Biochemist: What surface does this 67-residue minibinder cover on its target, a DUF1805 domain-containing protein from Euryarchaeota?

Target: MEKKPGMFEEKTPGPIPGRDEEDHPFFFEKIVLNEKEIFGYIIPIGEVNLVFARTMQGIVGCGAIDVIALEKFGIPAVKVRPVDGDSIRNIDDLLGGEVTIVNAFARDAGVFQKMSGEEAIILLS

Starting binder: QRELRRRLKEAFGQLEAEELRSFITQFLVDIMKFPMDEGSDEGLYRVLEKNLSKAEAILEERRRRNQ

The two are predicted to dock like this:
Amino acid sequence: MEKKPGMFEEKTPGPIPGRDEEDHPFFFEKIVLNEKEIFGYIIPIGEVNLVFARTMQGIVGCGAIDVIALEKFGIPAVKVRPVDGDSIRNIDDLLGGEVTIVNAFARDAGVFQKMSGEEAIILLS
Amino acid sequence: QRELRRRLKEAFGQLEAEELRSFITQFLVDIMKFPMDEGSDEGLYRVLEKNLSKAEAILEERRRRNQ
Repeated sequence: MEKKPGMFEEKTPGPIPGRDEEDHPFFFEKIVLNEKEIFGYIIPIGEVNLVFARTMQGIVGCGAIDVIALEKFGIPAVKVRPVDGDSIRNIDDLLGGEVTIVNAFARDAGVFQKMSGEEAIILLS
Repeated sequence: QRELRRRLKEAFGQLEAEELRSFITQFLVDIMKFPMDEGSDEGLYRVLEKNLSKAEAILEERRRRNQ
């Protein structure tokens, strides 16, 4: 586990020591991954979180997104499932997730099933 | 934005699966139209409010039809 200065000066999706994490606010934050800027989102929607990354090209997100419907709008889109645990709860879970569904536009960008969420995000950046 | 979070929770507890899928899809479409600018959550709130209002209108119309 590596922690780099500078990379943590922006809002992070992970826990902050000494902070109360029982409230799950909306998260919108810029993340630098492989020298590319992406935006991570965590939106509470009832009993679950809608968790996704927006890149220059498209969307990599949790199981709640309909990547086939997004294809009809010309949006590259990728769905991931959790590798550890029952759900994608935050951006770290998304990055470590396993790609399950890839629409045609995301496939054109080189994304394929069983790739990590992080790899998919980088390819769509 | 405790009020927006409360509205989301309430609305999503009442939406049918197809309505929820449509909401998420349209929300993501609108997000992709929003410019990638740093440091502003104003656009996020605007997109959320717009889509949540649509969902709430659907639920209100359904409630009136079922009365």

Structural biologist: Its three helices cover a largely hydrophobic patch of strands, with neighbouring loops and a helix. Every structure and effect on binding here is computed rather than measured. Each round starts from the baseline, the best design so far, and only improvements carry forward.

Biochemist: Could Q1S, L8T and F27R weaken the interaction?

Structural biologist: Yes, the predicted weakening is large. Binder S1 gains a backbone hydrogen bond to target E22, and position 8 remains marginal, but R27 loses the phenylalanine's contacts with target I43, L50 and F52. A charge probably suits that greasy patch poorly, though its effect isn't isolated.

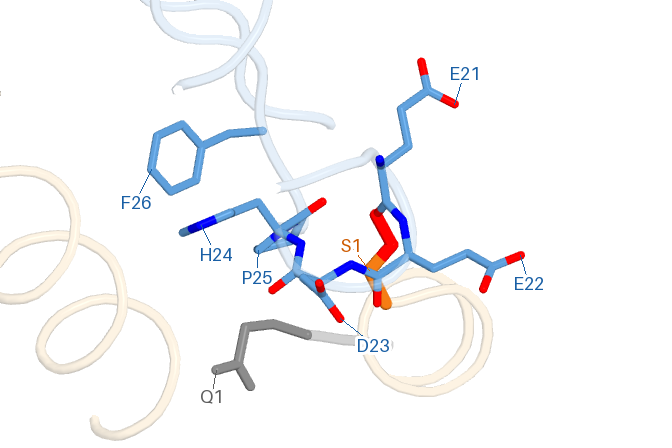
Q1S near target E22 and D23, with the old side chain gray, the new one orange and target residues blue. Each close-up shows one of several predicted models, with close polar atoms joined by dashes; some don't hold up in repeat predictions, and the text doesn't count them.

Biochemist: Does the I31L, L44F variant gain or lose affinity?

Structural biologist: It gains predicted affinity and becomes the baseline. Binder L31 keeps the backbone hydrogen bond to target R54 and adds Y41 and F52, while binder F44 reaches target I43 as well as Y41. Either could help by covering more hydrophobic surface.

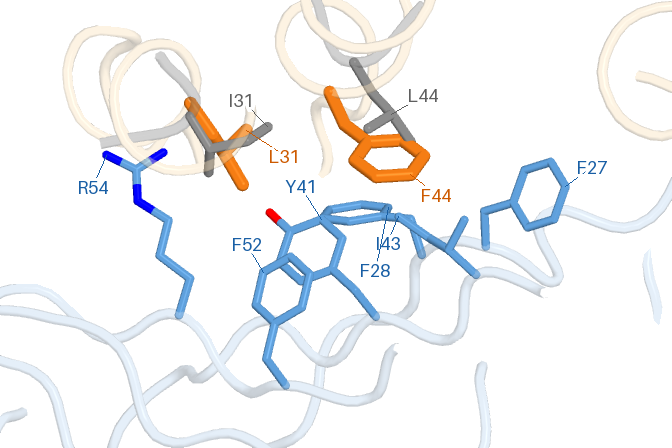
I31L and L44F with target Y41, I43, F52 and R54.

Biochemist: Are L28G, E38P and F44L likely to reinforce the interaction?

Structural biologist: No, they are expected to undermine it severely. Binder L28, in the second helix, rests against target F52, I65 and L70; glycine gives that up and may destabilize the helix. Binder P38 gains target E37 and F39, and L44 trades target I43 for F28.

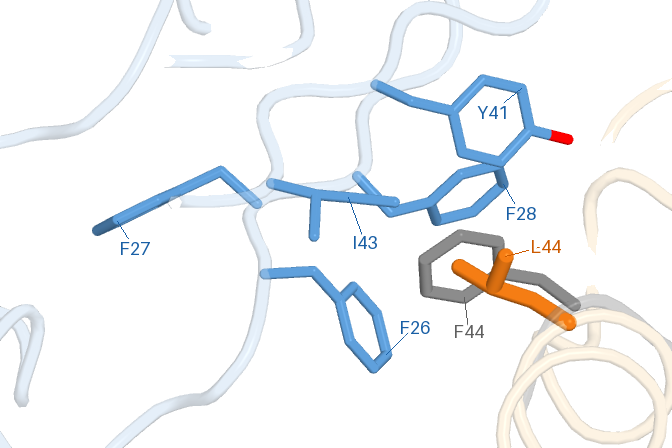
F44L with target F28, Y41 and I43.

Biochemist: Is the F27I version a better binder than the baseline?

Structural biologist: Yes, it is predicted to be better, and it carries forward. Local contacts don't explain why: isoleucine leaves target I43 and F52 and only grazes I45. The smaller residue may let the first helix settle differently, since binder R5 and L8 gain target P44, and L8 forms a backbone hydrogen bond with target G46.

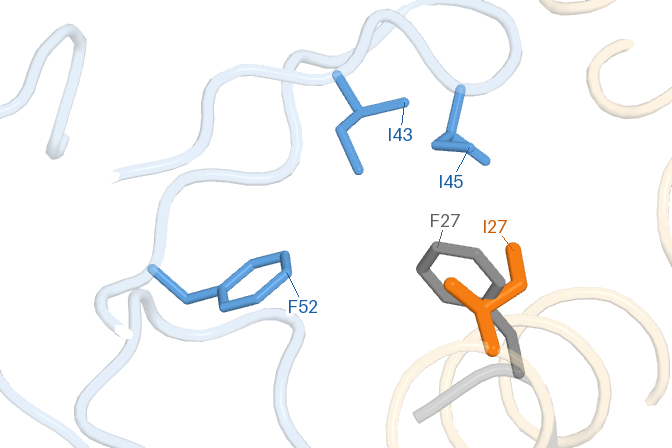
F27I with target I43, I45 and F52.

Biochemist: Do Q1P and M36E weaken or strengthen binding?

Structural biologist: They weaken modelled binding sharply. The binder's loop residue M36 nestles among target I38, F39, R54, T55 and M56, whereas glutamate holds none of them, plausibly because burying its charge is costly. Binder position 1 also loses target F27.

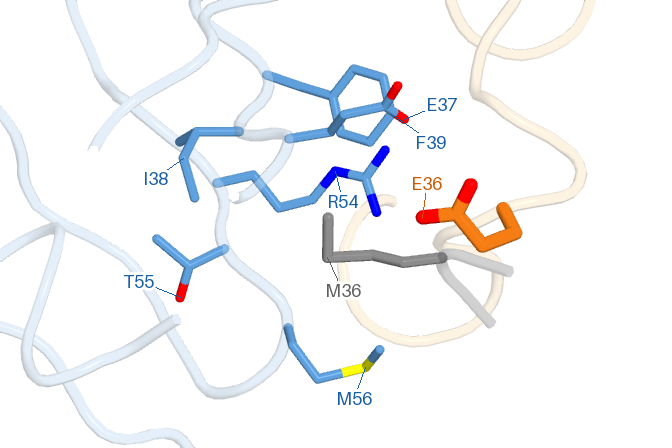
M36E with target I38, F39, R54 and M56.

Biochemist: Should L4K, R5M and K9I count as a gain of binding?

Structural biologist: No, a loss is predicted. The binder's first helix gives up L4's contact with target F27, R5's hydrogen bond to the target H24 backbone, and K9's salt bridge with target E21. The pose shifts, and new hydrophobic contacts around target P25 apparently don't compensate.

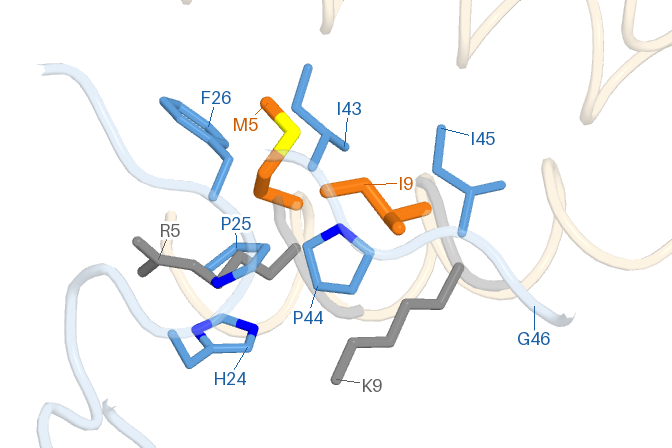
R5M and K9I with target H24, P25, F26 and P44.

Biochemist: Could I27V with M36I weaken the interaction?

Structural biologist: Yes, that is the prediction. Binder V27 makes no lasting contact, I36 loses target I38, and the binder shifts. Both side chains have less reach, which may matter at either site.

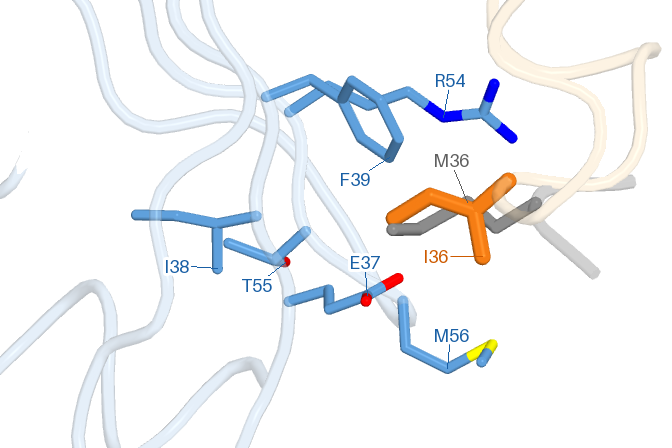
M36I with target I38, F39 and M56.

Biochemist: Explain whether M32Y, F34W and M36W gain or lose affinity.

Structural biologist: Together they lose predicted affinity, without a clear local cause. Binder Y32 adds hydrogen bonds to target R54 and Q57, while W34 and W36 keep their predecessors' partners. The bulk may disturb the fit elsewhere, as contacts from binder K9 to target P44 and binder I24 to target I45 disappear.

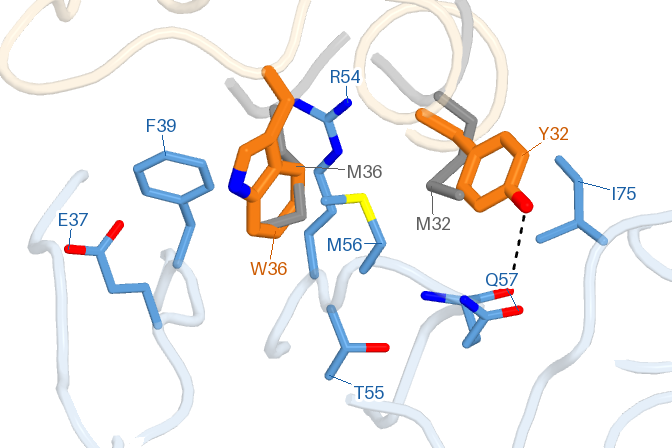
M32Y and M36W with target F39, R54, Q57 and I75.

Biochemist: Would Q1I and T25F reinforce the interaction?

Structural biologist: No, computed binding is far poorer. Binder F25 now lies against target A69, L70 and F73, which threonine only skims. However, I1 loosens from target F27, binder R21 loses target D66, and binder L8 loses its bond to target G46. Accommodating the ring may cost more than it earns.

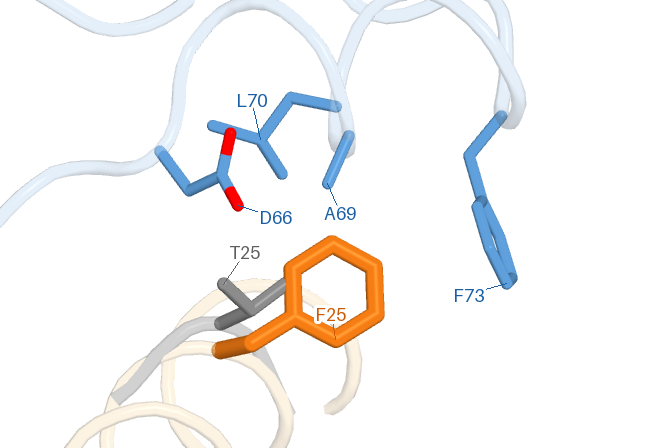
T25F with target D66, A69, L70 and F73.

Biochemist: Do L31I, D41E and F44L make a better binder?

Structural biologist: Yes, in the predictions, so this is the new baseline. Binder I31 keeps the same partners, E41 still meets target F28, and L44 retains target F27 and Y41 but drops F28 and I43. Gains elsewhere may explain it: binder L28, S40 and L48 pick up target I59, F28 and F27, respectively. Positions 31 and 44 are back to their starting residues, suggesting their preferences depend on context.

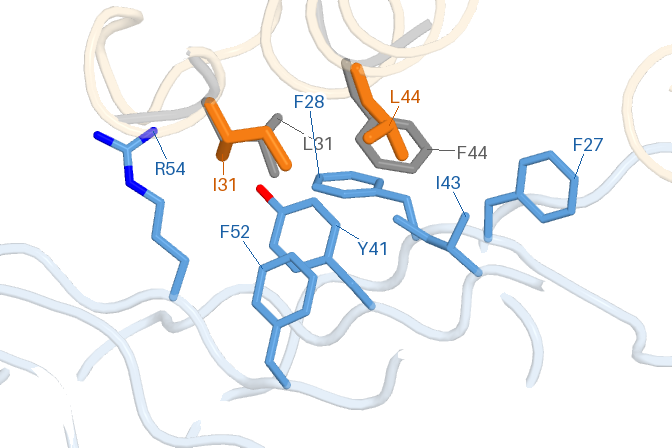
F44L and L31I with target F27, Y41, F52 and R54.

Biochemist: Does M36E alone weaken or strengthen binding?

Structural biologist: It weakens predicted binding. Contacts with target I38, F39 and R54 through M56 vanish again, now from a single substitution. Even beside the target's arginine, the site seems to prefer a nonpolar chain to an acid.

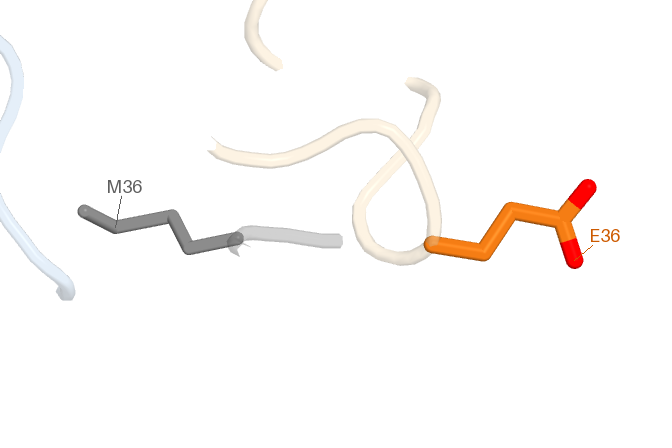
M36E, with the old binder laid onto the new pose and no target residue close enough to draw.

Biochemist: Should Q1N be considered a gain-of-binding variant?

Structural biologist: No, it is predicted to be neutral, so the baseline stands. The binder's terminal glutamine only brushes target F27, so asparagine's lack of a stable partner probably costs little.

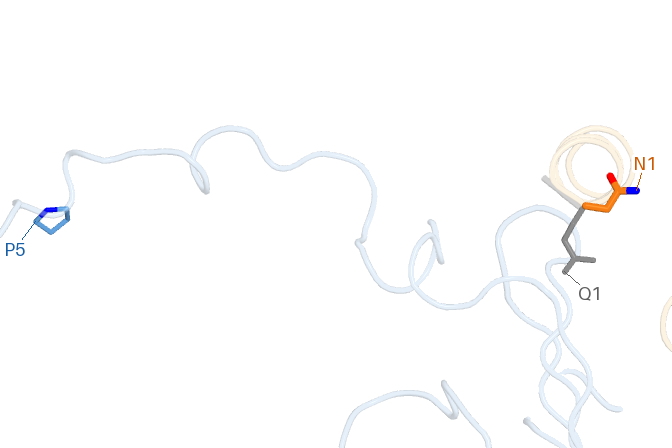
Q1N with target P5.

Biochemist: Could F12T, F34Y and E41W weaken the interaction?

Structural biologist: Yes, they are expected to. Binder T12 keeps target I45 and hydrogen-bonds to the G46 backbone, Y34 retains its backbone bond to target R54, and W41 spreads over target H24 and F26 through F28. But the pose moves and binder L4, R5 and L8 lose target F27, perhaps displaced by the tryptophan.

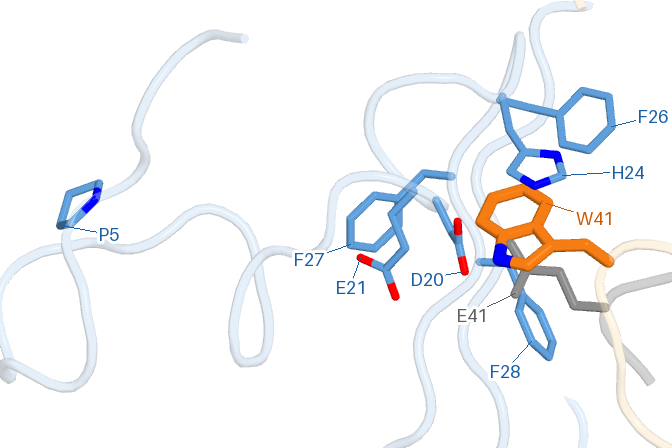
E41W with target H24, F26, F27 and F28.

Biochemist: Does Q1N with M36G gain or lose affinity?

Structural biologist: It loses modelled affinity. Glycine has no side chain to fill methionine's site, and binder I31 also loses target Y41. Since Q1N alone is neutral, M36G is the likely cause.

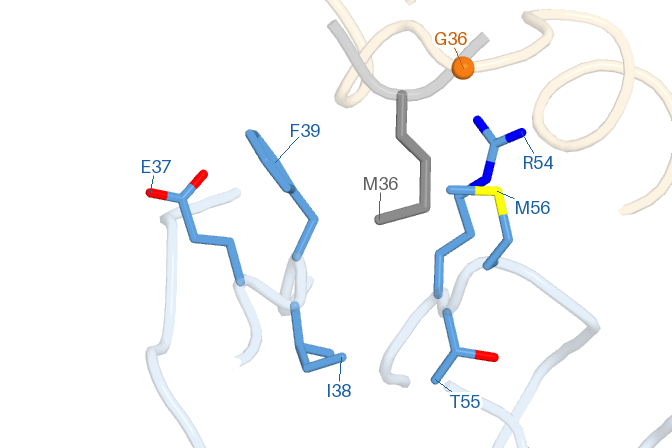
M36G with target I38, F39, R54 and M56.

Biochemist: Is K9T likely to reinforce the interaction?

Structural biologist: No, predicted binding stays about level, and the baseline keeps lysine. Binder K9 leans on target P44, while threonine only skims P44 and G46, so that contact appears dispensable.

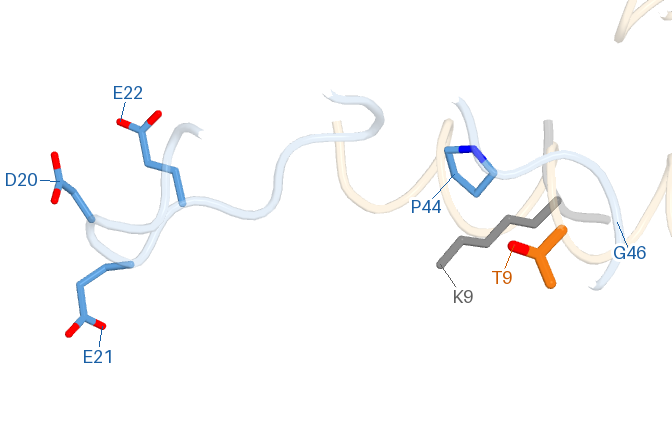
K9T with target E21, P44 and G46.

Biochemist: Is the R2S, L48P version better than the baseline?

Structural biologist: No, it is predicted to be far poorer. Binder S2 loses only glancing contacts with target E22 and D23. Binder P48 keeps target I43 and swaps F27 for F26, but proline lacks a backbone amide hydrogen and may distort the third helix.

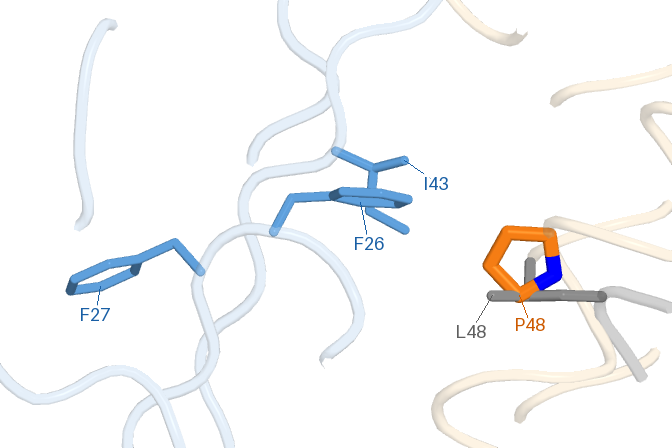
L48P with target F26, F27 and I43.

Biochemist: Do L28S, S40G and L48V weaken or strengthen binding?

Structural biologist: They greatly weaken computed binding. Binder S28 keeps target L70 but loses F52, I59 and I65, echoing the glycine variant. Binder G40 also loosens from target F28 and F39, and V48 trades target F27 for F26, so the cost may be shared.

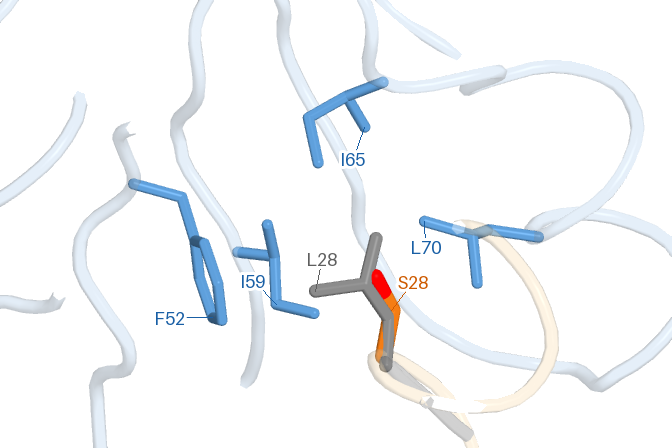
L28S with target F52, I59, I65 and L70.

Biochemist: Should R5L with F12W count as a gain of binding?

Structural biologist: No, the predicted loss is large. Binder L5 touches target P25 but cannot replace arginine's hydrogen bond to the target H24 backbone. Binder W12 still meets target I45, yet L8 loses target F27 and its bond to G46, suggesting the first helix sits less well.

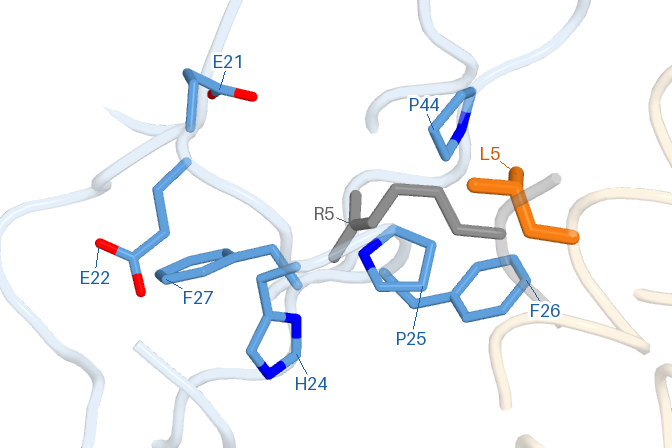
R5L with target H24, P25 and F27.

Biochemist: Could I24T and M36L weaken the interaction?

Structural biologist: Yes, weaker binding is expected. Binder T24 keeps target L50 but loses I45, and binder L36, like isoleucine there, misses target I38. Either loss of hydrophobic contact could contribute.

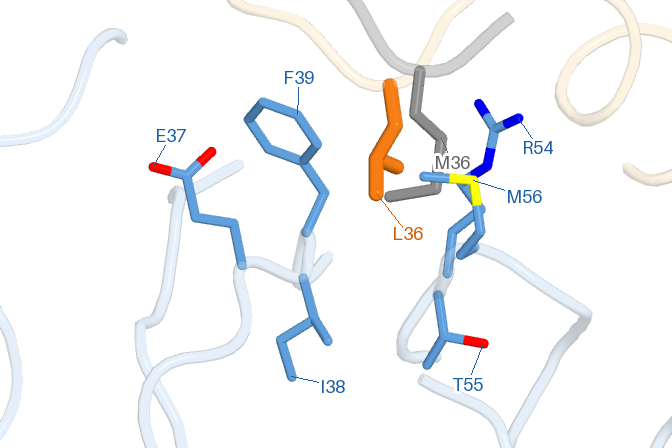
M36L with target I38, F39 and M56.

Biochemist: Which design is best overall?

Structural biologist: The baseline from round ten, predicted to bind far better than the start, with a confidently modelled interface. Its net substitutions are F27I and D41E.

Final binder: QRELRRRLKEAFGQLEAEELRSFITQILVDIMKFPMDEGSEEGLYRVLEKNLSKAEAILEERRRRNQ

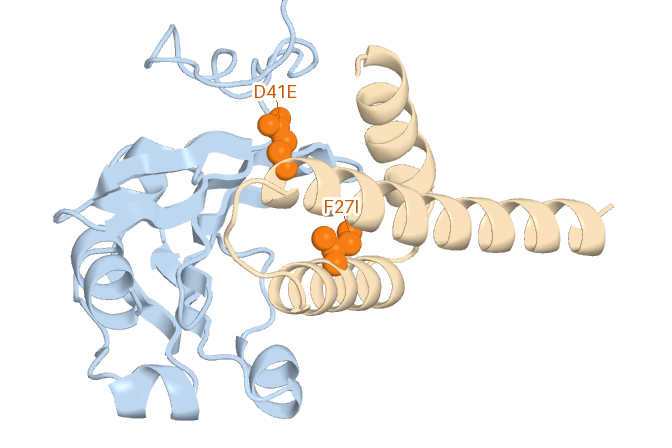
The final complex, with the target pale blue, the binder pale orange and the F27I and D41E side chains as orange spheres.

Biochemist: What does this target want from a binder?

Structural biologist: The predictions favor a second helix with medium-sized hydrophobic side chains: binder I24 on target I45 and L50, L28 among target F52, I59, I65 and L70, and V29 and M32 on target I75. Binder I31, M32 and F34 hold target R54 through their backbones. Isoleucine does best of the residues tried at binder position 27, and long, flexible methionine at 36.

On the flanks, they favor binder R5 bonding to the target H24 backbone, binder L8 bonding to target G46, and binder leucines 4, 8, 44 and 48 around target F27, with binder E41 beside target F28.

They disfavor glutamate or glycine at binder position 36. Combined substitutions also caution against arginine at 27, tiny residues at 28, proline in the third helix, and bulky aromatics that gain local contacts while others are lost.